The surface in question is a patch of helices and adjoining loops where aromatic and aliphatic side chains lie among charged and polar ones. It belongs to a Ty1/copia-type reverse transcriptase domain-containing protein from Austropuccinia psidii MF-1, and the binder is a nanobody. Every structure and outcome here is computed, with effects on binding inferred from modelled complexes and never measured.

Target sequence, possibly one domain of the protein: MLGVKITHDKNFISLDQQHFIESLLKLYGMGKCKPVSTPLPPQAHMGPASEDELARFKELKISYRSAIGSINYLSTASRPDLSYAVSSLSQFLENPGINHWNNFLHVLKYLNGSQDVGLV

Starting nanobody: QVQLVQSGGGLVQAGGSLRLSCAASVRVSDLYRMGWYRQAPGKQRELVADILIDGSTNYADSGKGRFTISRDNAKNTVYLQMNRLKPEDTAVYYCHALSQLYYVTEAWGQGTQVTVSS

In silico complex, binder last:
């Protein structure tokens, strides 16, 4: 750990955000992903998951709730540009499908390309 | 497309050991999850062990304490060390990888027979 905390410097808060984003990308295997310019694809498939999409995601045994919680933290702490994506994805916490998961991964690609957004 | 090539396996007496290997066509350090599944005749394929990108590991109860999964990033290979083998461990073992770099994709190895004689 250990570093010098600069409690009055907004750059310190931004460095914490960048380290969190980097850790989040690494956690989900997205550290070398190709970045994208929007939080969600222009015509994102955000409807209820089909039976096939539910089954495909269930087989992966990934915690959807933990993943959405991480980007929700970012949206409330320093990244309001994520608010719509987080709100949309949060509708499916009870029944996530692979379509919703792929949209979550898209958010991570956006974060990879925009780690400096929200500085100030 | 991730390709997985398995090696190892074969016939071994009960109490013996085997090491299964699975080489990936991409850096294993970039894969979200790699693991081993097994399928005995007439049964559903079941997880044996996996290792996540952060290095954490999970083991099914049937092999816990006897099996060890490991990852060698330099060789792009994941291993399953199986000790104190029992006849109940007889199955085809499959390597599995989950990639999330673009879209969620899965890859499976070709399968390796493990036979444990009593």
């Amino acid at each position: 750990m250990l570093g010098v905390k600069i409690t009055h410097d907004k750059n310190f808060i931004s460095l914490d955000q960048q380290h969190f984003i980097e850790s989040l990308l690494k956690l989900y295997g997205m550290g070398k992903c190709k970045p994208v310019s929007t939080p969600l694809p222009p015509q994102a498939h955000m409807g209820p998951a089909s039976e096939d999409e539910l089954a495909r995601f269930k087989e992966l045994k990934i915690s959807y709730r933990s993943a959405i919680g991480s980007i929700n933290y970012l949206s409330t702490a320093s990244r309001p540009d994520l608010s719509y994506a987080v709100s949309s994805l949060s509708q499916f916490l009870e029944n996530p499908g692979i379509n919703h998961w792929n949209n979550f991964l898209h958010v991570l690609k956006y974060l990879n390309g925009s780690q400096d957004v929200g500085l100030v | 497309q991730v390709q997985l090539v398995q090696s190892g396996g074969g016939l071994v007496q009960a109490g013996g050991s085997l090491r299964l290997s699975c080489a990936a066509s991409v850096r294993v350090s970039d894969l979200y999850r790699m693991g081993w599944y097994r399928q005995a005749p007439g049964k559903q394929r079941e997880l044996v062990a996996d290792i996540l990108i952060d290095g954490s590991t999970n083991y099914a109860d049937s092999g816990k304490g006897r099996f060890t999964i490991s990852r060698d990033n330099a060789k792009n290979t994941v291993y399953l060390q199986m000790n104190r083998l029992k006849p109940e461990d007889t199955a085809v073992y499959y390597c599995h990888a989950l990639s999330q770099l673009y879209y969620v994709t899965e890859a499976w190895g070709q399968g390796t027979q493990v036979t444990v004689s009593s």

Numbering runs sequentially along each chain and follows no antibody scheme. Each design makes one edit to the parent sequence, meaning the best nanobody so far, and is compared with it. The starting nanobody has no reliable modelled pose.

The first design makes the edit L101Y in CDR3, where the leucine has no contacts that can be trusted. It ranks lower than the parent sequence. The tyrosine adds an aromatic ring and a hydroxyl, but the pose remains uncertain and offers no structural explanation.

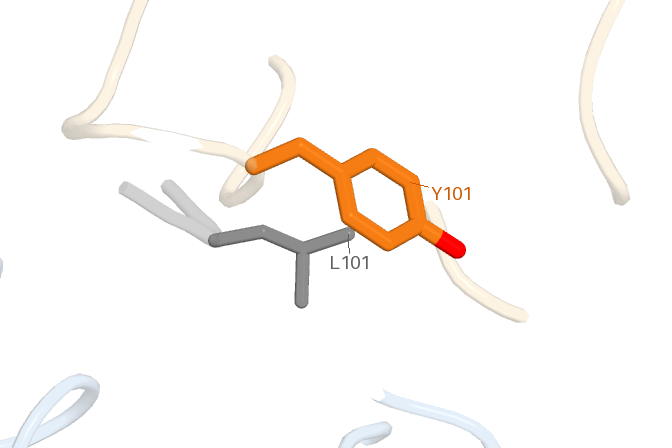
L101Y, with the old binder laid onto the new pose and no target residue near enough to draw; close-ups show the old side chain in gray, the new one in orange and target residues in blue. Dashes in these pictures mark polar contacts in a single prediction; a bond that most other predictions lack is treated as absent in the text.

Y103Q replaces a CDR3 tyrosine, also without known partners, with a flexible amide. The edit is expected to hurt. No dependable pose emerges, so the loss of aromatic surface is only a possible cause.

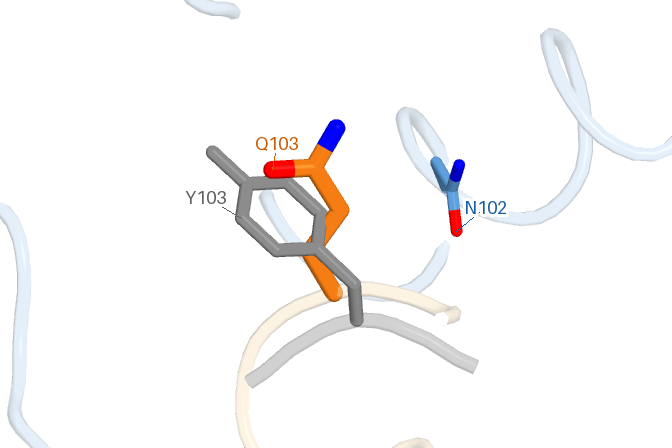
Y103Q, shown with target N102.

In CDR1, Y32V trades a tyrosine whose contacts are undetermined for a small branched side chain. This is predicted to diminish binding. The complex is still too uncertain to show what the valine touches.

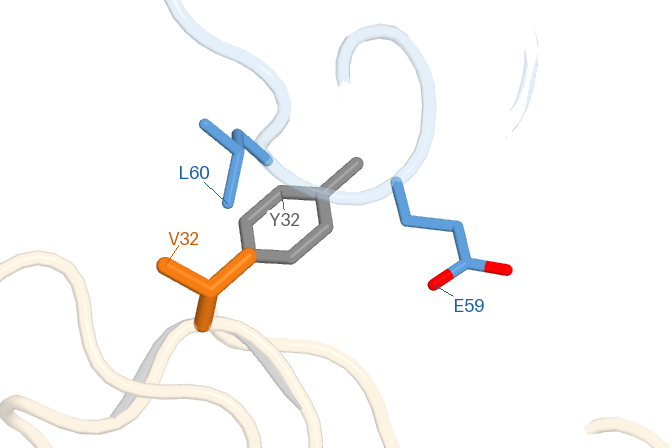
Y32V near target E59 and L60, with the old binder laid onto the new pose.

R33M removes the positive charge from the neighboring CDR1 position, where the arginine cannot yet be assigned a partner. The design ranks lower. Methionine keeps much of the length and gives up the polar tip, but without a settled pose the cause stays open.

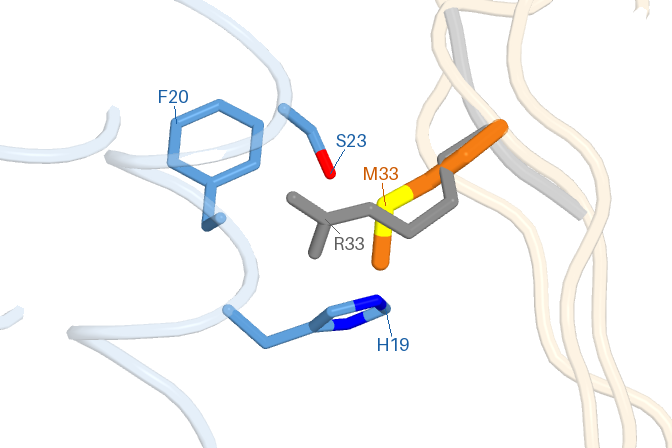
R33M near target H19, F20 and S23, with the old binder laid onto the new pose.

L101V shortens the still unplaced CDR3 leucine and moves its branch next to the backbone. The edit is expected to reduce affinity, and the model again gives no trustworthy contacts to account for it.

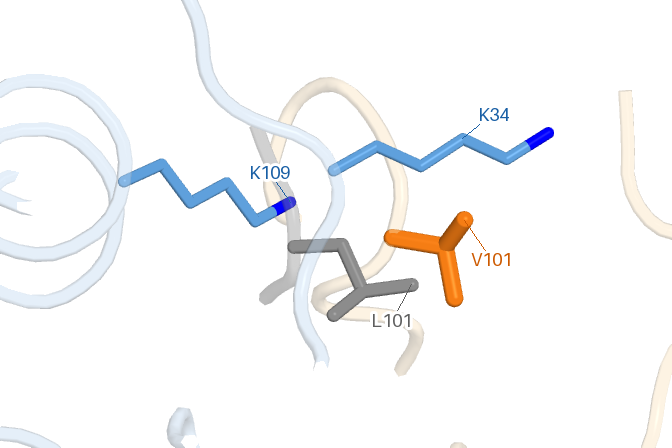
L101V near target K34 and K109, with the old binder laid onto the new pose.

L101W puts the largest aromatic side chain in place of the same leucine. It is expected to hurt, and the nanobody's placement remains unresolved. With none of these designs kept, the starting nanobody is still the parent sequence.

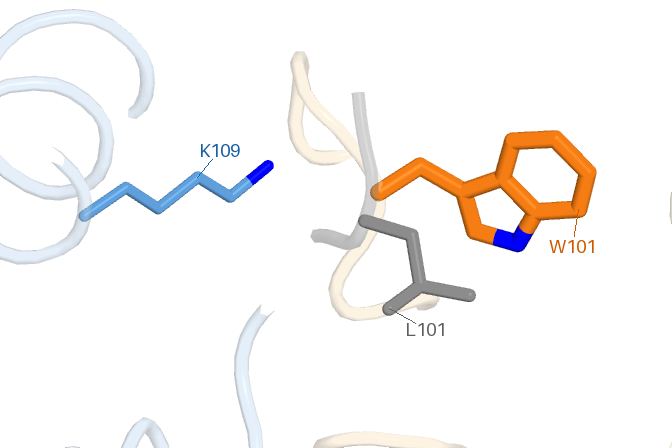
L101W near target K109, with the old binder laid onto the new pose.

Q100N removes one methylene from a CDR3 glutamine that has no established contacts. The design ranks far higher and becomes the parent sequence. The complex now has a credible pose, in which binder N100 hydrogen-bonds to the backbone of target Y28 and to target W101 while resting against target M30 and L105. Because the amide group is unchanged, reach is the likely explanation: the shorter side chain may hold it where both polar partners are accessible.

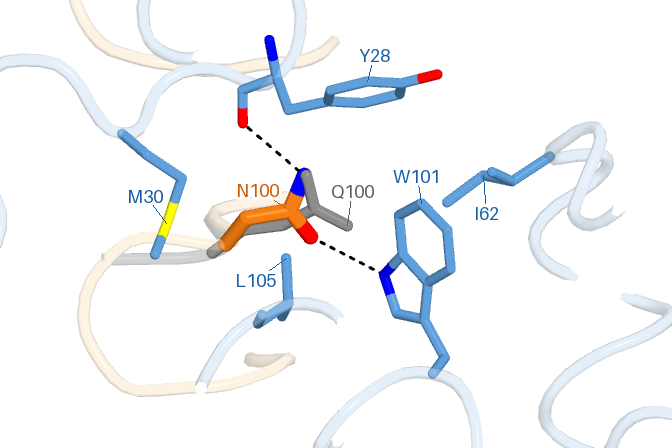
Q100N among target Y28, M30, I62, W101 and L105.

V104P alters a CDR3 valine that lies against target L60, I98 and W101 and hydrogen-bonds through its backbone to target N102. Predicted binding is sharply diminished, and the edit is dropped. The pose becomes unreliable again. Proline has no backbone NH and restricts the shape of the loop, either of which could disrupt the hydrogen bond and the packing around it.

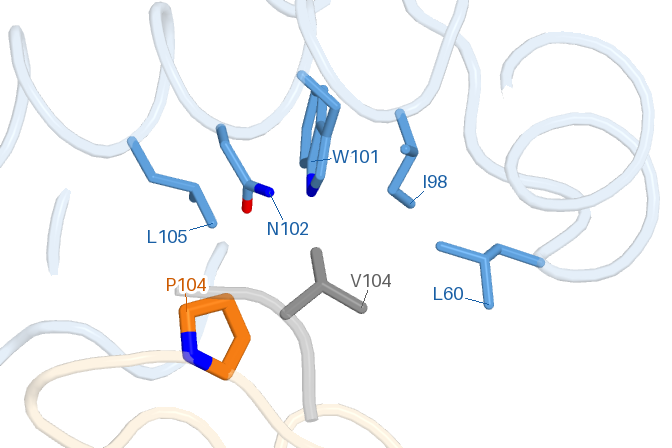
V104P near target L60, I98, W101, N102 and L105, with the variant laid onto the earlier design's pose.

Y102D places an acid in CDR3 where the tyrosine makes no consistent contact with the target. The edit is expected to enhance affinity and joins Q100N in the parent sequence. Binder D102 forms a salt bridge with target K109, and binder E106 gains another with target R56. Meanwhile binder V104 leaves target L60 and W101 and settles against target N102. Charge pairing probably contributes, although the wider adjustment of the loop may matter too.

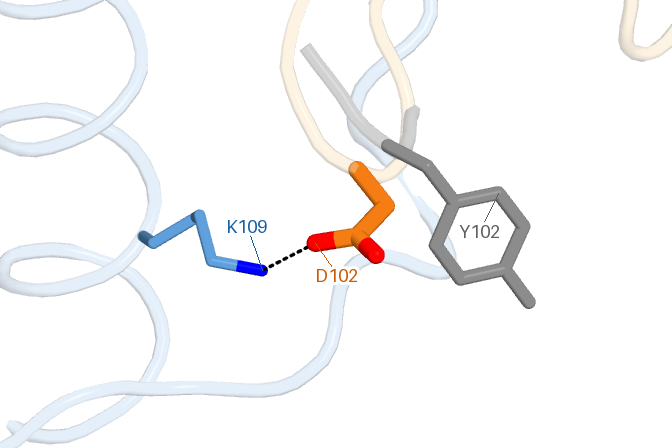
Y102D, shown with target K109.

N100V puts a hydrophobic side chain in place of the asparagine that links the target's Y28 backbone and W101 and touches its M30 and L105. The design ranks far lower, and no reliable pose survives. Valine is similar in size but cannot make side-chain hydrogen bonds, which suggests that filling the space is not enough.

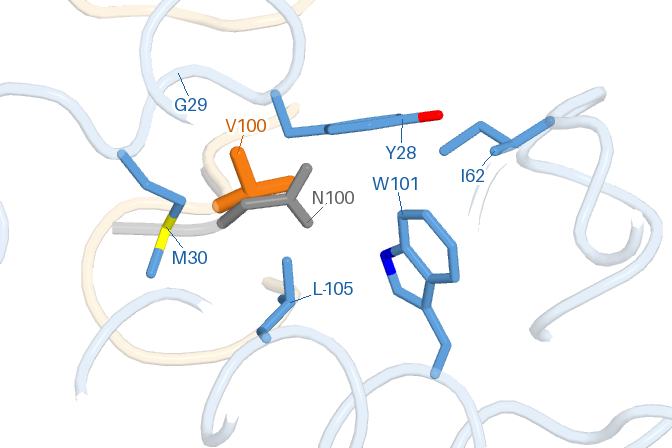
N100V among target Y28, G29, M30, I62, W101 and L105.

N100S exchanges that asparagine, with the same contacts, for a smaller polar residue. This is expected to hurt badly. The pose is lost here too, perhaps because a short hydroxyl cannot span the partners that the amide reaches. Together, glutamine, valine and serine imply that the site needs both the length and the chemistry of asparagine, which stays in the parent sequence.

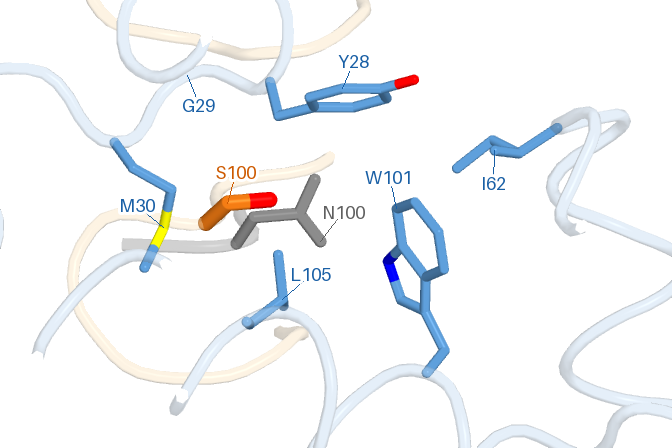
N100S, with target Y28, G29, M30, I62, W101 and L105 around it.

Y32K changes the CDR1 tyrosine, now seen to pack against target Y28 and I62, to a flexible cation. Affinity is expected to fall steeply, so the tyrosine is retained. The nanobody shifts, and the new lysine lies against target L60. Binder R33 gains a salt bridge with target E59 and binder Y103 meets target L105, while binder D30 loses its packing and salt bridge with target K32. Binder R27 also moves away from that like-charged target lysine. The gains evidently do not compensate, possibly because the ring helps seat CDR1.

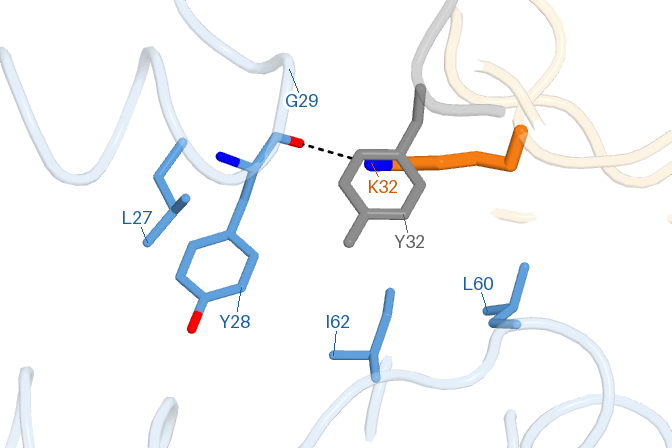
Y32K near target L27, Y28, G29, L60 and I62.

L101F introduces a phenyl ring where the CDR3 leucine now rests on target M30, K32 and C33. The design ranks lower and is set aside. Of those partners, the phenylalanine keeps only C33. A flat, rigid ring may fit this stretch of target loop less well than a branched aliphatic side chain.

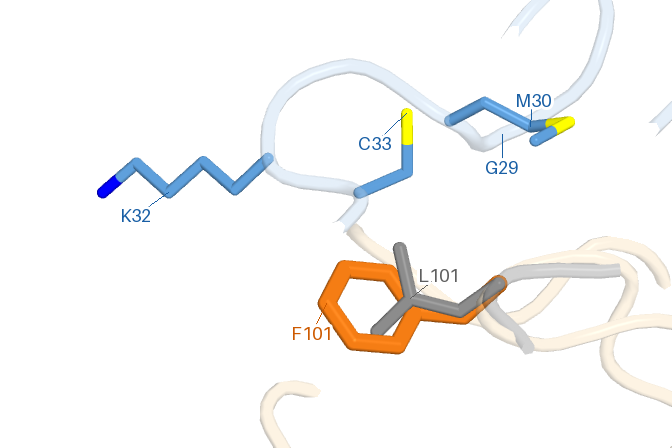
L101F beside target G29, M30, K32 and C33.

V104L lengthens the CDR3 valine, which in the current parent sequence touches target I98 and N102 and keeps its backbone hydrogen bond to N102. The edit is predicted to boost binding and is carried forward. Leucine preserves that bond and the I98 contact, and packs against target W101 in place of N102. Binder H96 also gains a hydrogen bond to target R56. The extra reach probably lets the side chain cover the hydrophobic pair of I98 and W101 while leaving the backbone in place.

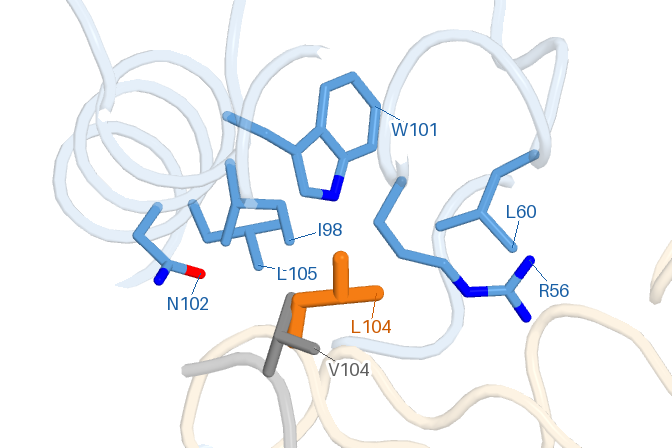
V104L among target R56, L60, I98, W101, N102 and L105.

Y32F removes just the hydroxyl from the CDR1 tyrosine that lies against target Y28 and I62. The design ranks about level with the parent sequence, which stays as it is. Phenylalanine keeps both contacts. Set beside the valine and lysine results, this suggests that the ring does the work and the hydroxyl is dispensable.

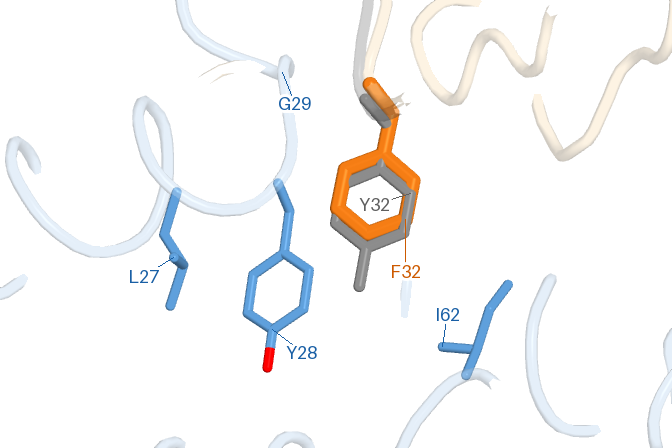
Y32F near target L27, Y28, G29 and I62.

L101I moves the branch of the CDR3 leucine, which at this stage touches target K32 and C33. Predicted binding is essentially unchanged, and leucine is kept. Isoleucine holds both contacts and also reaches target M30, with no clear benefit. The position seems to prefer an aliphatic side chain of this size, since valine and the aromatics all ranked lower, though only phenylalanine among those was compared against a reliable pose.

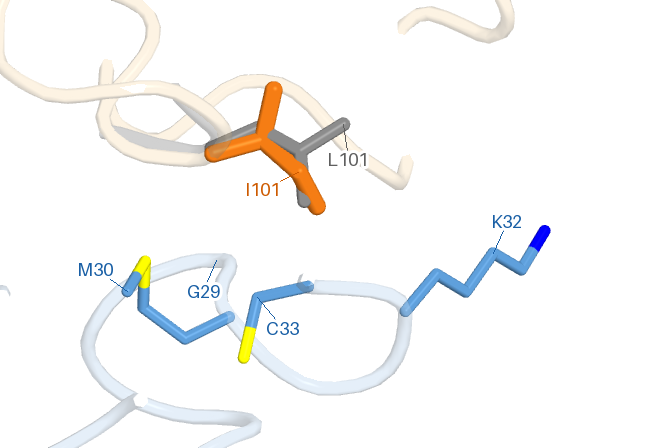
L101I beside target G29, M30, K32 and C33.

The best design overall carries Q100N, Y102D and V104L, all in CDR3. It ranks far higher than the starting nanobody, and its interface is predicted with confidence.

Final nanobody: QVQLVQSGGGLVQAGGSLRLSCAASVRVSDLYRMGWYRQAPGKQRELVADILIDGSTNYADSGKGRFTISRDNAKNTVYLQMNRLKPEDTAVYYCHALSNLDYLTEAWGQGTQVTVSS

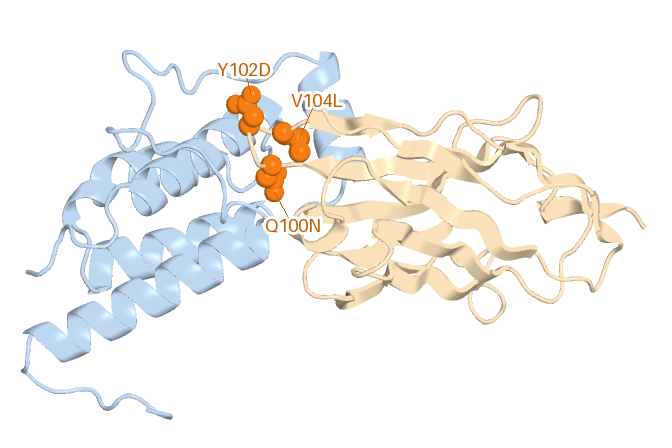
The whole final complex, with the target in pale blue, the binder in pale orange and the side chains that differ from the start as orange spheres.

For this target, the predictions favor an interface built around asparagine at binder position 100, hydrogen-bonded to the target's Y28 backbone and W101. Around it they favor hydrophobic packing: leucine at binder 104 against target I98 and W101, leucine or isoleucine at binder 101 against target K32 and C33, and tyrosine or phenylalanine at binder 32 against target Y28 and I62. Binder Y103, which contacts target N102, H106 and K109 and hydrogen-bonds to H106, also looks worth keeping, as does binder R33, which hydrogen-bonds to the backbone of target L60. Each was replaced only before a reliable pose existed, so that evidence is weaker.

Acidic side chains appear to suit the target's basic residues, with binder D30 pairing with target K32 and binder E106 with target R56. Aspartate is favored over tyrosine at binder 102, although its salt bridge to target K109 is not among the final model's contacts. The predictions argue against glutamine, valine or serine at binder 100, proline at 104, aromatics or valine at 101, and lysine or valine at 32.